# Substitutions in an antibody against a Streptomyces cupin

The starting design is an antibody Fv that has no reliably predicted position on its target, a cupin domain-containing protein from an unclassified Streptomyces.

Starting design: VH: QVHLVQSGAEVKEPGSSVTVSCKASGGTFSIAFYSWVRQAPGQGLEWMGGILTRFGTATSAQRFQGRVTFTADESTTTVYMDLSSLRSDDTAVYYCAREDQGLPFFPLVPIQPGFRSWGQGTLVTVSS VL: EIVMTQSPATLSLSSGERATLSCRASRSVSNFLAWYQQKPGQAPRLLIYDASKRATGFSARFAGSGSGTEFTLTISSLQSEDSAIYYCQQDFNLLRYTFGQGTKVEIK

Target, possibly one domain of the full protein: MAGLVRKNFDSADETRPFRDGTGRLDLLMTNGGPVGRAVFEPGWHWTEHVGPLVGTDRCTAAHTAYMVSGRMKIVMDDGESTEYAAGDFMEVAPGHDAWVVGDEACVVLDWTGFGDYAKPRSG

In silico complex, binder last:
Amino acid sequence: MAGLVRKNFDSADETRPFRDGTGRLDLLMTNGGPVGRAVFEPGWHWTEHVGPLVGTDRCTAAHTAYMVSGRMKIVMDDGESTEYAAGDFMEVAPGHDAWVVGDEACVVLDWTGFGDYAKPRSG
Amino acid sequence: QVHLVQSGAEVKEPGSSVTVSCKASGGTFSIAFYSWVRQAPGQGLEWMGGILTRFGTATSAQRFQGRVTFTADESTTTVYMDLSSLRSDDTAVYYCAREDQGLPFFPLVPIQPGFRSWGQGTLVTVSS
Amino acid sequence: EIVMTQSPATLSLSSGERATLSCRASRSVSNFLAWYQQKPGQAPRLLIYDASKRATGFSARFAGSGSGTEFTLTISSLQSEDSAIYYCQQDFNLLRYTFGQGTKVEIK
């Protein structure tokens, strides 16, 4: 199929469970790069489930994402906080904690590196 | 397919420093974990640490903390290892290796696990 | 630090025999274990990831198994090109990856 790609996260190219069992990442491999759908189970909390693996109190990564469903609270190191819900676009600076709110899974889309894949390889 | 090309062999005096470069081509530079693995003559593989290129976040094996620095230059798609206070038991082949990682929400969940691309290796010889 | 211990140090077998390589972790690494093949003068090459998933370019003769602390790599019908050193590596602790010391496989 030249020029057109059709894929579905329900039959993802790869699925990666979180090491702590609190969620998963479904991956689509596209012409523009990988696209992810993350499912965070209720009870997921960055400082509980990720921090100990990397030895830090806070997430130091920036995020750009879209909230498909569920709710997630994010608290910055300076105390600023926001709760994200379905339909929200998310920009999150380094230095934060995050957790799923409520009893429903939180589903997030992330397409890291999509634009970078399309860049010319060498000048 | 990602290709990793490392800088050439070096001969160093004890107490000096070395910088080994690793240029990546193919793949997406900003969503990877680039590690450094060394192998002394006749010895096994030793993970030294690495860098998540999206965030510039580096981590080192405890043995090398204080002596090693990992950096990345996105404009040249090149990662660097700087090792200081060299001694004779630092004589080894130094490999760079790449693992797909770094989705912004999950920088510690590999897109595809395992070091799937390796540089050709750089021999660093520390002599008296 | 999670210590990875491989046995035996050297495995000398005839062509066509079954090779069994062991890797033990000092604490559970779940299924976050990889195997690498390294031939003389070459960089290592990923062989197995997630304990049992075979990397592209390796035949079904290579099989990984195990979870937790005990892992096995099996080569079902040893061929001359399989002569190499094999390393296991845990990626459970992303801050402190560790390799086993290696098992050398030789063809008699």
């Amino acid at each position: 199929m030249a020029g057109l790609v059709r894929k579905n996260f329900d039959s993802a190219d790869e699925t990666r469970p979180f090491r702590d069992g609190t969620g998963r990442l479904d991956l689509l491999m596209t012409n523009g790069g990988p696209v992810g759908r993350a499912v965070f189970e209720p009870g997921w909390h960055w400082t509980e489930h990720v921090g100990p693996l990397v030895g830090t109190d806070r997430c130091t990564a920036a995020h750009t994402a879209y909230m498909v469903s569920g709710r997630m609270k994010i608290v910055m190191d300076d105390g600023e906080s926001t709760e994200y819900a379905a339909g929200d676009f998310m920009e999150v600076a380094p230095g934060h904690d995050a957790w799923v709110v409520g009893d429903e899974a939180c589903v997030v889309l992330d397409w890291t590196g999509f634009g970078d894949y399309a860049k010319p390889r060498s000048g | 397919q990602v290709h990793l090309v490392q800088s050439g062999a070096e001969v160093k005096e004890p107490g000096s420093s070395v910088t080994v470069s690793c240029k990546a081509s193919g793949g997406t530079f900003s969503i990877a974990f680039y590690s450094w693995v060394r192998q002394a003559p006749g010895q096994g593989l030793e993970w030294m640490g690495g860098i998540l290129t999206r965030f510039g976040t580096a981590t080192s094996a405890q043995r090398f903390q204080g002596r090693v620095t990992f950096t990345a230059d996105e404009s040249t798609t090149t990662v660097y290892m700087d090792l200081s206070s060299l001694r004779s038991d630092d004589t080894a082949v130094y490999y760079c290796a790449r693992e797909d990682q770094g989705l912004p929400f999950f920088p510690l969940v590999p897109i595809q696990p395992g070091f799937r691309s390796w540089g050709q290796g750089t021999l660093v010889t520390v002599s008296s | 630090e999670i210590v990875m211990t491989q046995s035996p140090a050297t495995l000398s077998l005839s062509s066509g025999e079954r090779a069994t390589l062991s890797c033990r972790a000092s604490r559970s690494v779940s299924n976050f274990l990889a195997w690498y093949q390294q031939k003389p003068g070459q960089a290592p090459r990923l062989l197995i990831y997630d304990a049992s998933k075979r990397a592209t370019g390796f035949s079904a003769r290579f099989a990984g198994s195990g979870s937790g602390t005990e892992f096995t790599l099996t080569i079902s019908s040893l061929q001359s090109e399989d002569s190499a050193i094999y390393y296991c590596q845990q990626d459970f602790n992303l801050l402190r990856y560790t390799f086993g010391q290696g098992t050398k496989v030789e063809i008699k």

However plausible they seem, all structures and binding effects here are computed, not measured. Residues are numbered sequentially along each chain, and those without a heavy-chain or light-chain label belong to the target. Each candidate is made from the best design so far, called the parent, and compared with it.

## Heavy-chain G27I/L103F

Heavy-chain G27 lies in CDR-H1 and heavy-chain L103 in CDR-H3, and neither has dependable contacts yet. What do larger hydrophobic side chains do here?

Prediction: The candidate is a better predicted binder and becomes the parent. Heavy-chain I27 rests on A118, while heavy-chain F103 lies against L27, P34, V35, G36 and D110. Added nonpolar surface may help the antibody settle, though either substitution could be responsible.

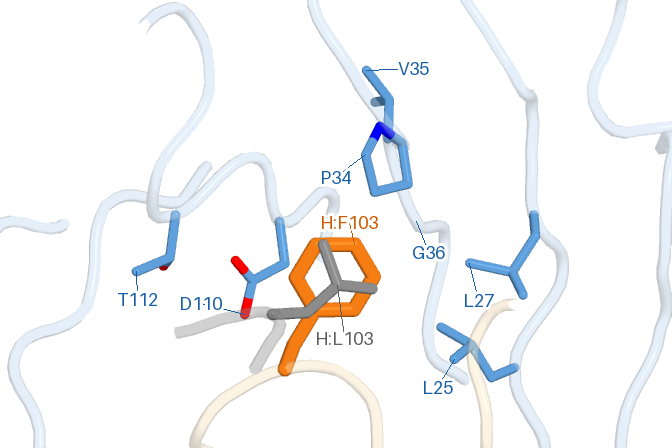
Heavy-chain L103F near L27, P34 and D110, with the old side chain gray, the new one orange and target residues blue. Each close-up shows one of several predicted models, with close polar atoms joined by dashes; the discussion ignores those that don't recur across predictions.

## Heavy-chain F106L/P107V

In CDR-H3, heavy-chain F106 touches L25, A38 and F40, and heavy-chain P107 touches V50. How does replacing both rings with branched side chains turn out?

Prediction: It brings a predicted gain, and both substitutions are kept. The antibody repositions. Heavy-chain L106 sits among W44, W46, C59, H63 and M72, its backbone hydrogen-bonding to W46, and heavy-chain V107 meets F18 and F40. CDR-H1 gains contact with A118 and backbone hydrogen bonds to D116 and K119. Losing the proline's constraint, the phenyl's bulk or both may let the loop fit this aromatic pocket.

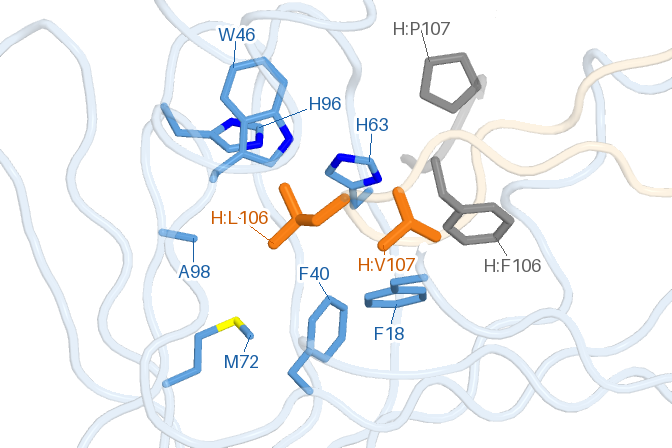
Heavy-chain F106L/P107V near F18, F40, W46 and H63, with the old binder laid onto the new pose.

## Heavy-chain L106I / light-chain D91L

Heavy-chain L106 occupies the pocket by W44, W46 and M72, and light-chain D91 in CDR-L3 bonds through its backbone to R19. What follows from moving one's branch point and removing the other's charge?

Prediction: A large predicted loss leaves the parent in place. Heavy-chain I106 trades M72 for H96 and adds a backbone bond to H63, and light-chain L91 retains the R19 bond. The CDR-H1 contacts with D116, A118 and K119 disappear. Isoleucine might strain the loop, or the acid might be missed near arginine, but the effects cannot be separated.

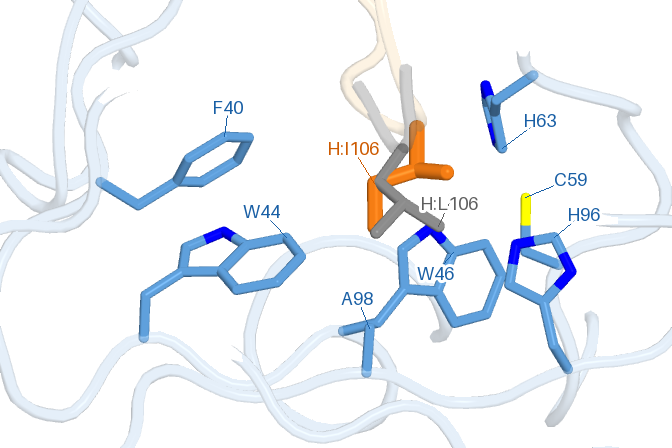
Heavy-chain L106I among W44, W46, H63 and H96.

## Heavy-chain F105V

Heavy-chain F105 in CDR-H3 contacts F40, H63, A65, M72, M90, V108 and D110, with a backbone bond to D110. How does valine compare?

Prediction: This is a far poorer predicted binder, and it is dropped. Heavy-chain V105 reaches only A61 and H63, the D110 bond is gone, and the antibody moves. Valine is hydrophobic but probably too short to fill this largely nonpolar pocket.

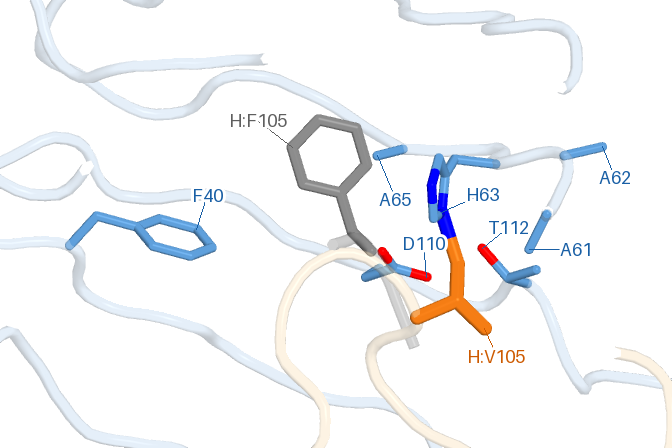
Heavy-chain F105V near F40, A61, H63 and D110.

## Heavy-chain G26Y / light-chain L95Y

Heavy-chain G26 in CDR-H1 grazes K119, P120 and R121, and light-chain L95 in CDR-L3 brushes L53. What happens with tyrosine at both edges?

Prediction: The pair gives a predicted loss and is not kept. The tyrosines only skim P120 and L53, respectively, while CDR-H1 loses its A118 contact and D116 bond. The rings seem to add bulk without useful packing.

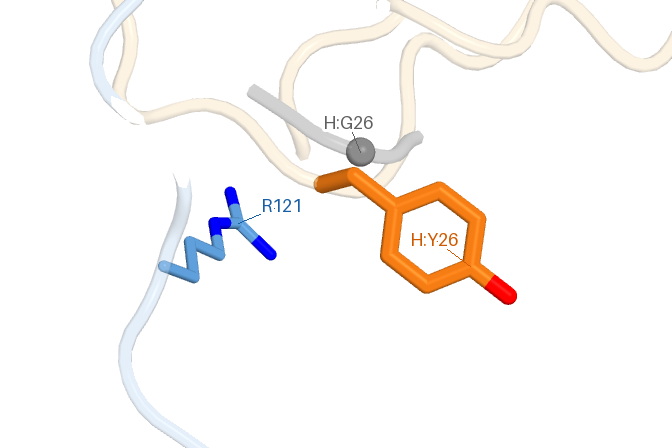
Heavy-chain G26Y near R121.

## Heavy-chain I111F / light-chain F92S

Heavy-chain I111 in CDR-H3 lies against L27, F114 and Y117, its backbone bonded to R16. Light-chain F92 in CDR-L3 just reaches R19. What if the first gains a ring and the second loses one?

Prediction: The candidate is a poorer predicted binder, so the parent stays. Heavy-chain F111 exchanges L27 for P34, light-chain S92 still hardly meets R19, and CDR-H1 loses contacts with D116, A118 and K119. The larger heavy-chain residue may disturb that region, although the serine could also contribute.

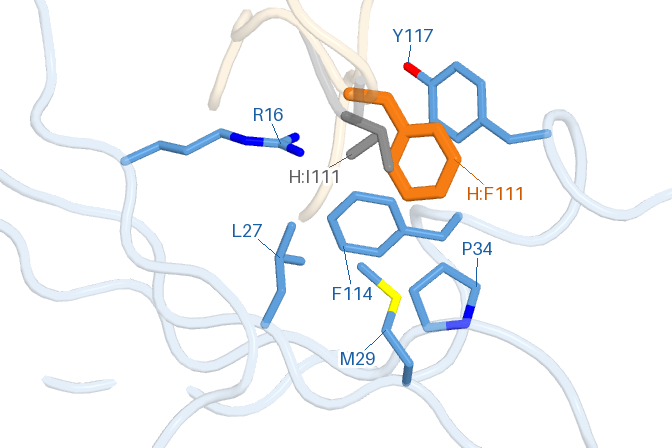
Heavy-chain I111F among L27, P34, F114 and Y117.

## Heavy-chain L106G

Heavy-chain L106 touches W44, W46, C59, H63 and M72. What does removing its side chain do?

Prediction: The result is a predicted loss, and leucine is retained. Glycine preserves the backbone bond to W46 but none of the packing. Vacant hydrophobic space and a floppier loop are likely costs.

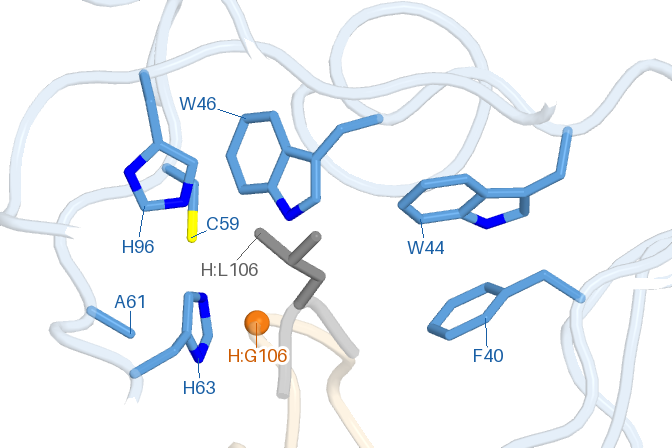
Heavy-chain L106G near W44, W46, C59 and H63.

## Heavy-chain Q101F

Heavy-chain Q101, early in CDR-H3, makes only glancing contact with Y117. How does phenylalanine fare?

Prediction: It yields a predicted gain and joins the parent. Heavy-chain F101 has no lasting target contact, but heavy-chain P104 now meets D110 and the heavy-chain L106 backbone bonds to H63. The benefit may come indirectly, through loop shape. The CDR-H1 bonds to D116 and K119 vanish here too, so their loss alone is a weak explanation for earlier setbacks.

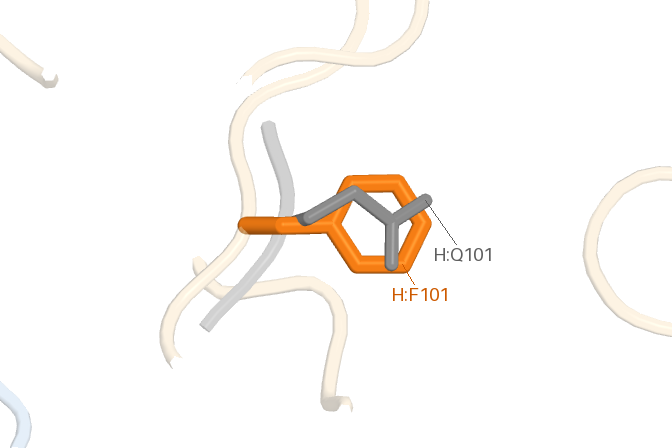
Heavy-chain Q101F, with no target residue close enough to draw.

## Heavy-chain F105I/L106F

Heavy-chain F105 fills its pocket, now also touching I74, and heavy-chain L106 sits alongside, bonded to W46 and H63. What if the aromatic and aliphatic positions swap?

Prediction: The swap makes a poorer predicted binder and is discarded. Heavy-chain I105 keeps F40, V108 and D110 but leaves H63, A65, M72, I74 and M90 for G36, R37, A38 and L109. Heavy-chain F106 picks up I74, M90 and H96 but lacks the H63 bond. A neighboring ring apparently cannot stand in for the original one.

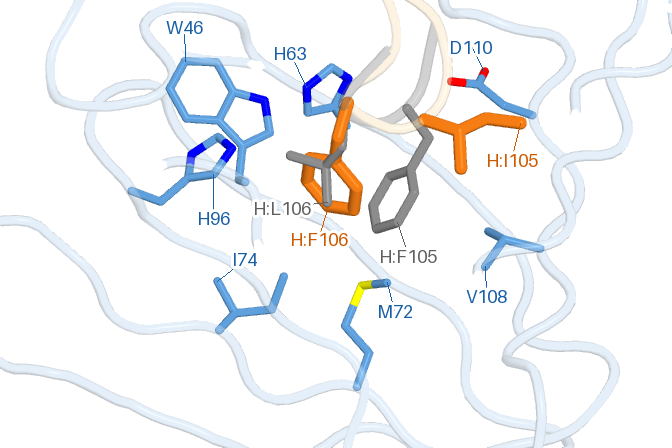
Heavy-chain F105I/L106F among W46, H63, M72, I74 and V108.

## Light-chain F92R

Light-chain F92 has only faint contact with R19. What does a long, positively charged side chain change?

Prediction: Predicted binding is essentially unchanged, and the parent is retained. Light-chain R92 lies along R19 and hydrogen-bonds to its backbone. Repulsion between the arginines or the cost of shedding water may offset these contacts.

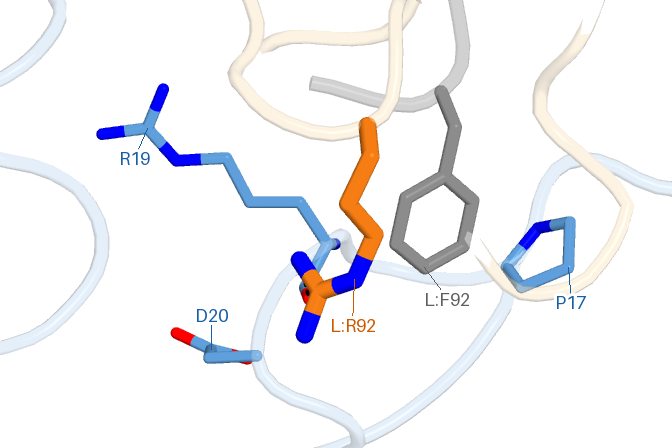
Light-chain F92R near P17, R19 and D20.

## Light-chain S30Y

Light-chain S30 in CDR-L1 has no persistent contact with the target. What effect does tyrosine have?

Prediction: This candidate is a better predicted binder and becomes the parent. Light-chain Y30 makes no stable contact either. Elsewhere, heavy-chain L108 gains L53, and R16 engages light-chain D91 and light-chain L94 while losing its salt bridge to light-chain D50. Similar changes accompany the unfavorable heavy-chain F105I/L106F swap, so the contacts do not clearly explain the gain.

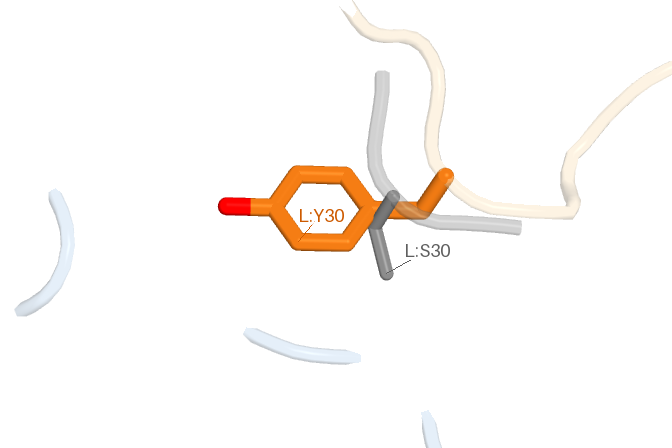
Light-chain S30Y, with no target residue close enough to draw.

## Light-chain L95Y

Light-chain L95 now rests against L53. How does tyrosine do as a lone substitution in this parent?

Prediction: The predicted loss is large, and leucine stays. Light-chain Y95 still meets L53, but other contacts rearrange, with heavy-chain T57 leaving G55 and light-chain F32 leaving R16. Both candidates carrying this tyrosine lose ground, suggesting that a bulky, polar-tipped ring fits poorly beside the L53 helix.

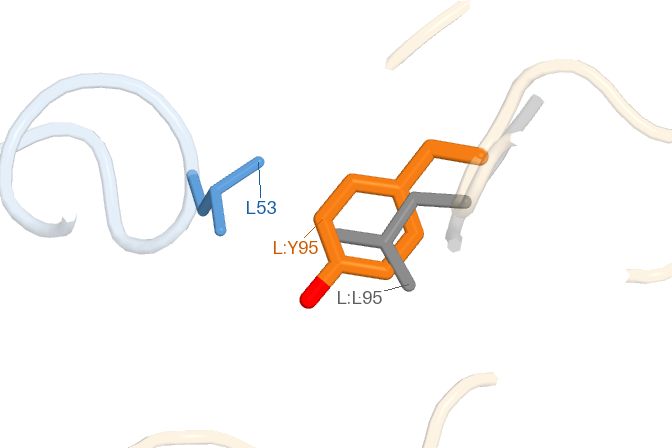
Light-chain L95Y beside L53.

## Heavy-chain F103H/F105W

Heavy-chain F103 now touches C59, A61 and H63 and shares a backbone bond with G113. Heavy-chain F105 reaches in to M72, I74 and M90. What comes of using different rings?

Prediction: A far poorer predicted binder results and is set aside. The antibody shifts, heavy-chain H103 has no steady partner, and heavy-chain W105 touches only H63 and D110. Tryptophan may be too large for the pocket, histidine too polar for its patch, or both.

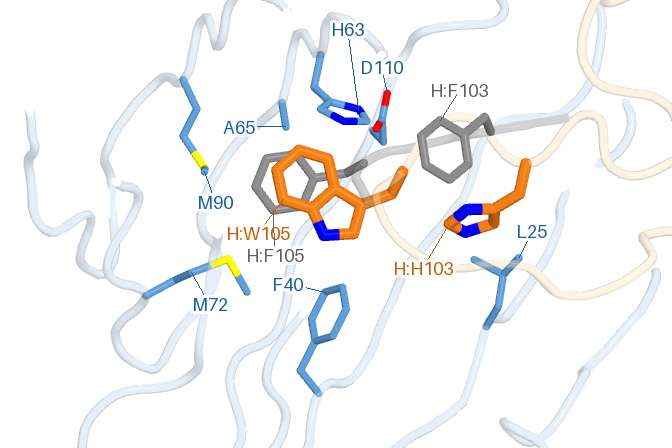
Heavy-chain F103H/F105W near F40, H63, M90 and D110.

## Heavy-chain L52I/F105A

Heavy-chain L52 in CDR-H2 grazes V54, while heavy-chain F105 is surrounded by residues including F40, M72 and M90. What happens with an isomer at the first and a methyl side chain at the second?

Prediction: There is a large predicted loss, and neither substitution is kept. Heavy-chain I52 has no consistent contact. Heavy-chain A105 keeps its backbone bond but touches only A38 and D110. The antibody moves, and CDR-H2 loses packing against V54 and G55. Removing the ring is the likelier cause, given the result with valine alone.

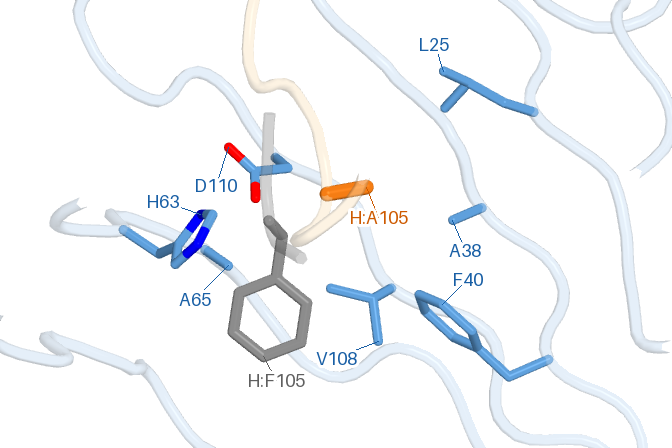
Heavy-chain F105A near A38, F40, V108 and D110.

## The resulting design

The best design is the light-chain S30Y candidate, which also carries heavy-chain G27I/Q101F/L103F/F106L/P107V. It is a far better predicted binder than the start, with a confidently modelled interface.

Final design: VH: QVHLVQSGAEVKEPGSSVTVSCKASGITFSIAFYSWVRQAPGQGLEWMGGILTRFGTATSAQRFQGRVTFTADESTTTVYMDLSSLRSDDTAVYYCAREDFGFPFLVLVPIQPGFRSWGQGTLVTVSS VL: EIVMTQSPATLSLSSGERATLSCRASRSVYNFLAWYQQKPGQAPRLLIYDASKRATGFSARFAGSGSGTEFTLTISSLQSEDSAIYYCQQDFNLLRYTFGQGTKVEIK

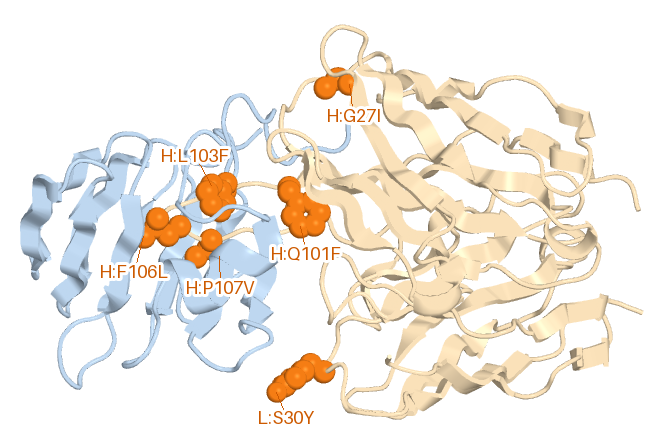
The final complex, with the target pale blue, the binder pale orange and side chains that differ from the start as orange spheres.

## What this target wants

The predictions favor a hydrophobic CDR-H3 lodged in the target's pocket, with backbone hydrogen bonds to W46, H63, D110 and G113. At its center is heavy-chain F105, against F40, M72, I74 and M90. Every candidate replacing that phenylalanine is a poorer predicted binder. Around it, the favored arrangement has aromatic heavy-chain F103 on C59 and A61, aliphatic heavy-chain L106 by W44 and W46, compact heavy-chain V107 on F18 and F40, and branched heavy-chain I111 on F114 and Y117.

Outside the pocket, the predictions favor light-chain L95 against L53, along with aromatic heavy-chain F101 and light-chain Y30, which seem to act indirectly. They argue against shrinking the pocket-filling side chains, moving or enlarging the central ring, or placing tyrosine at light-chain position 95.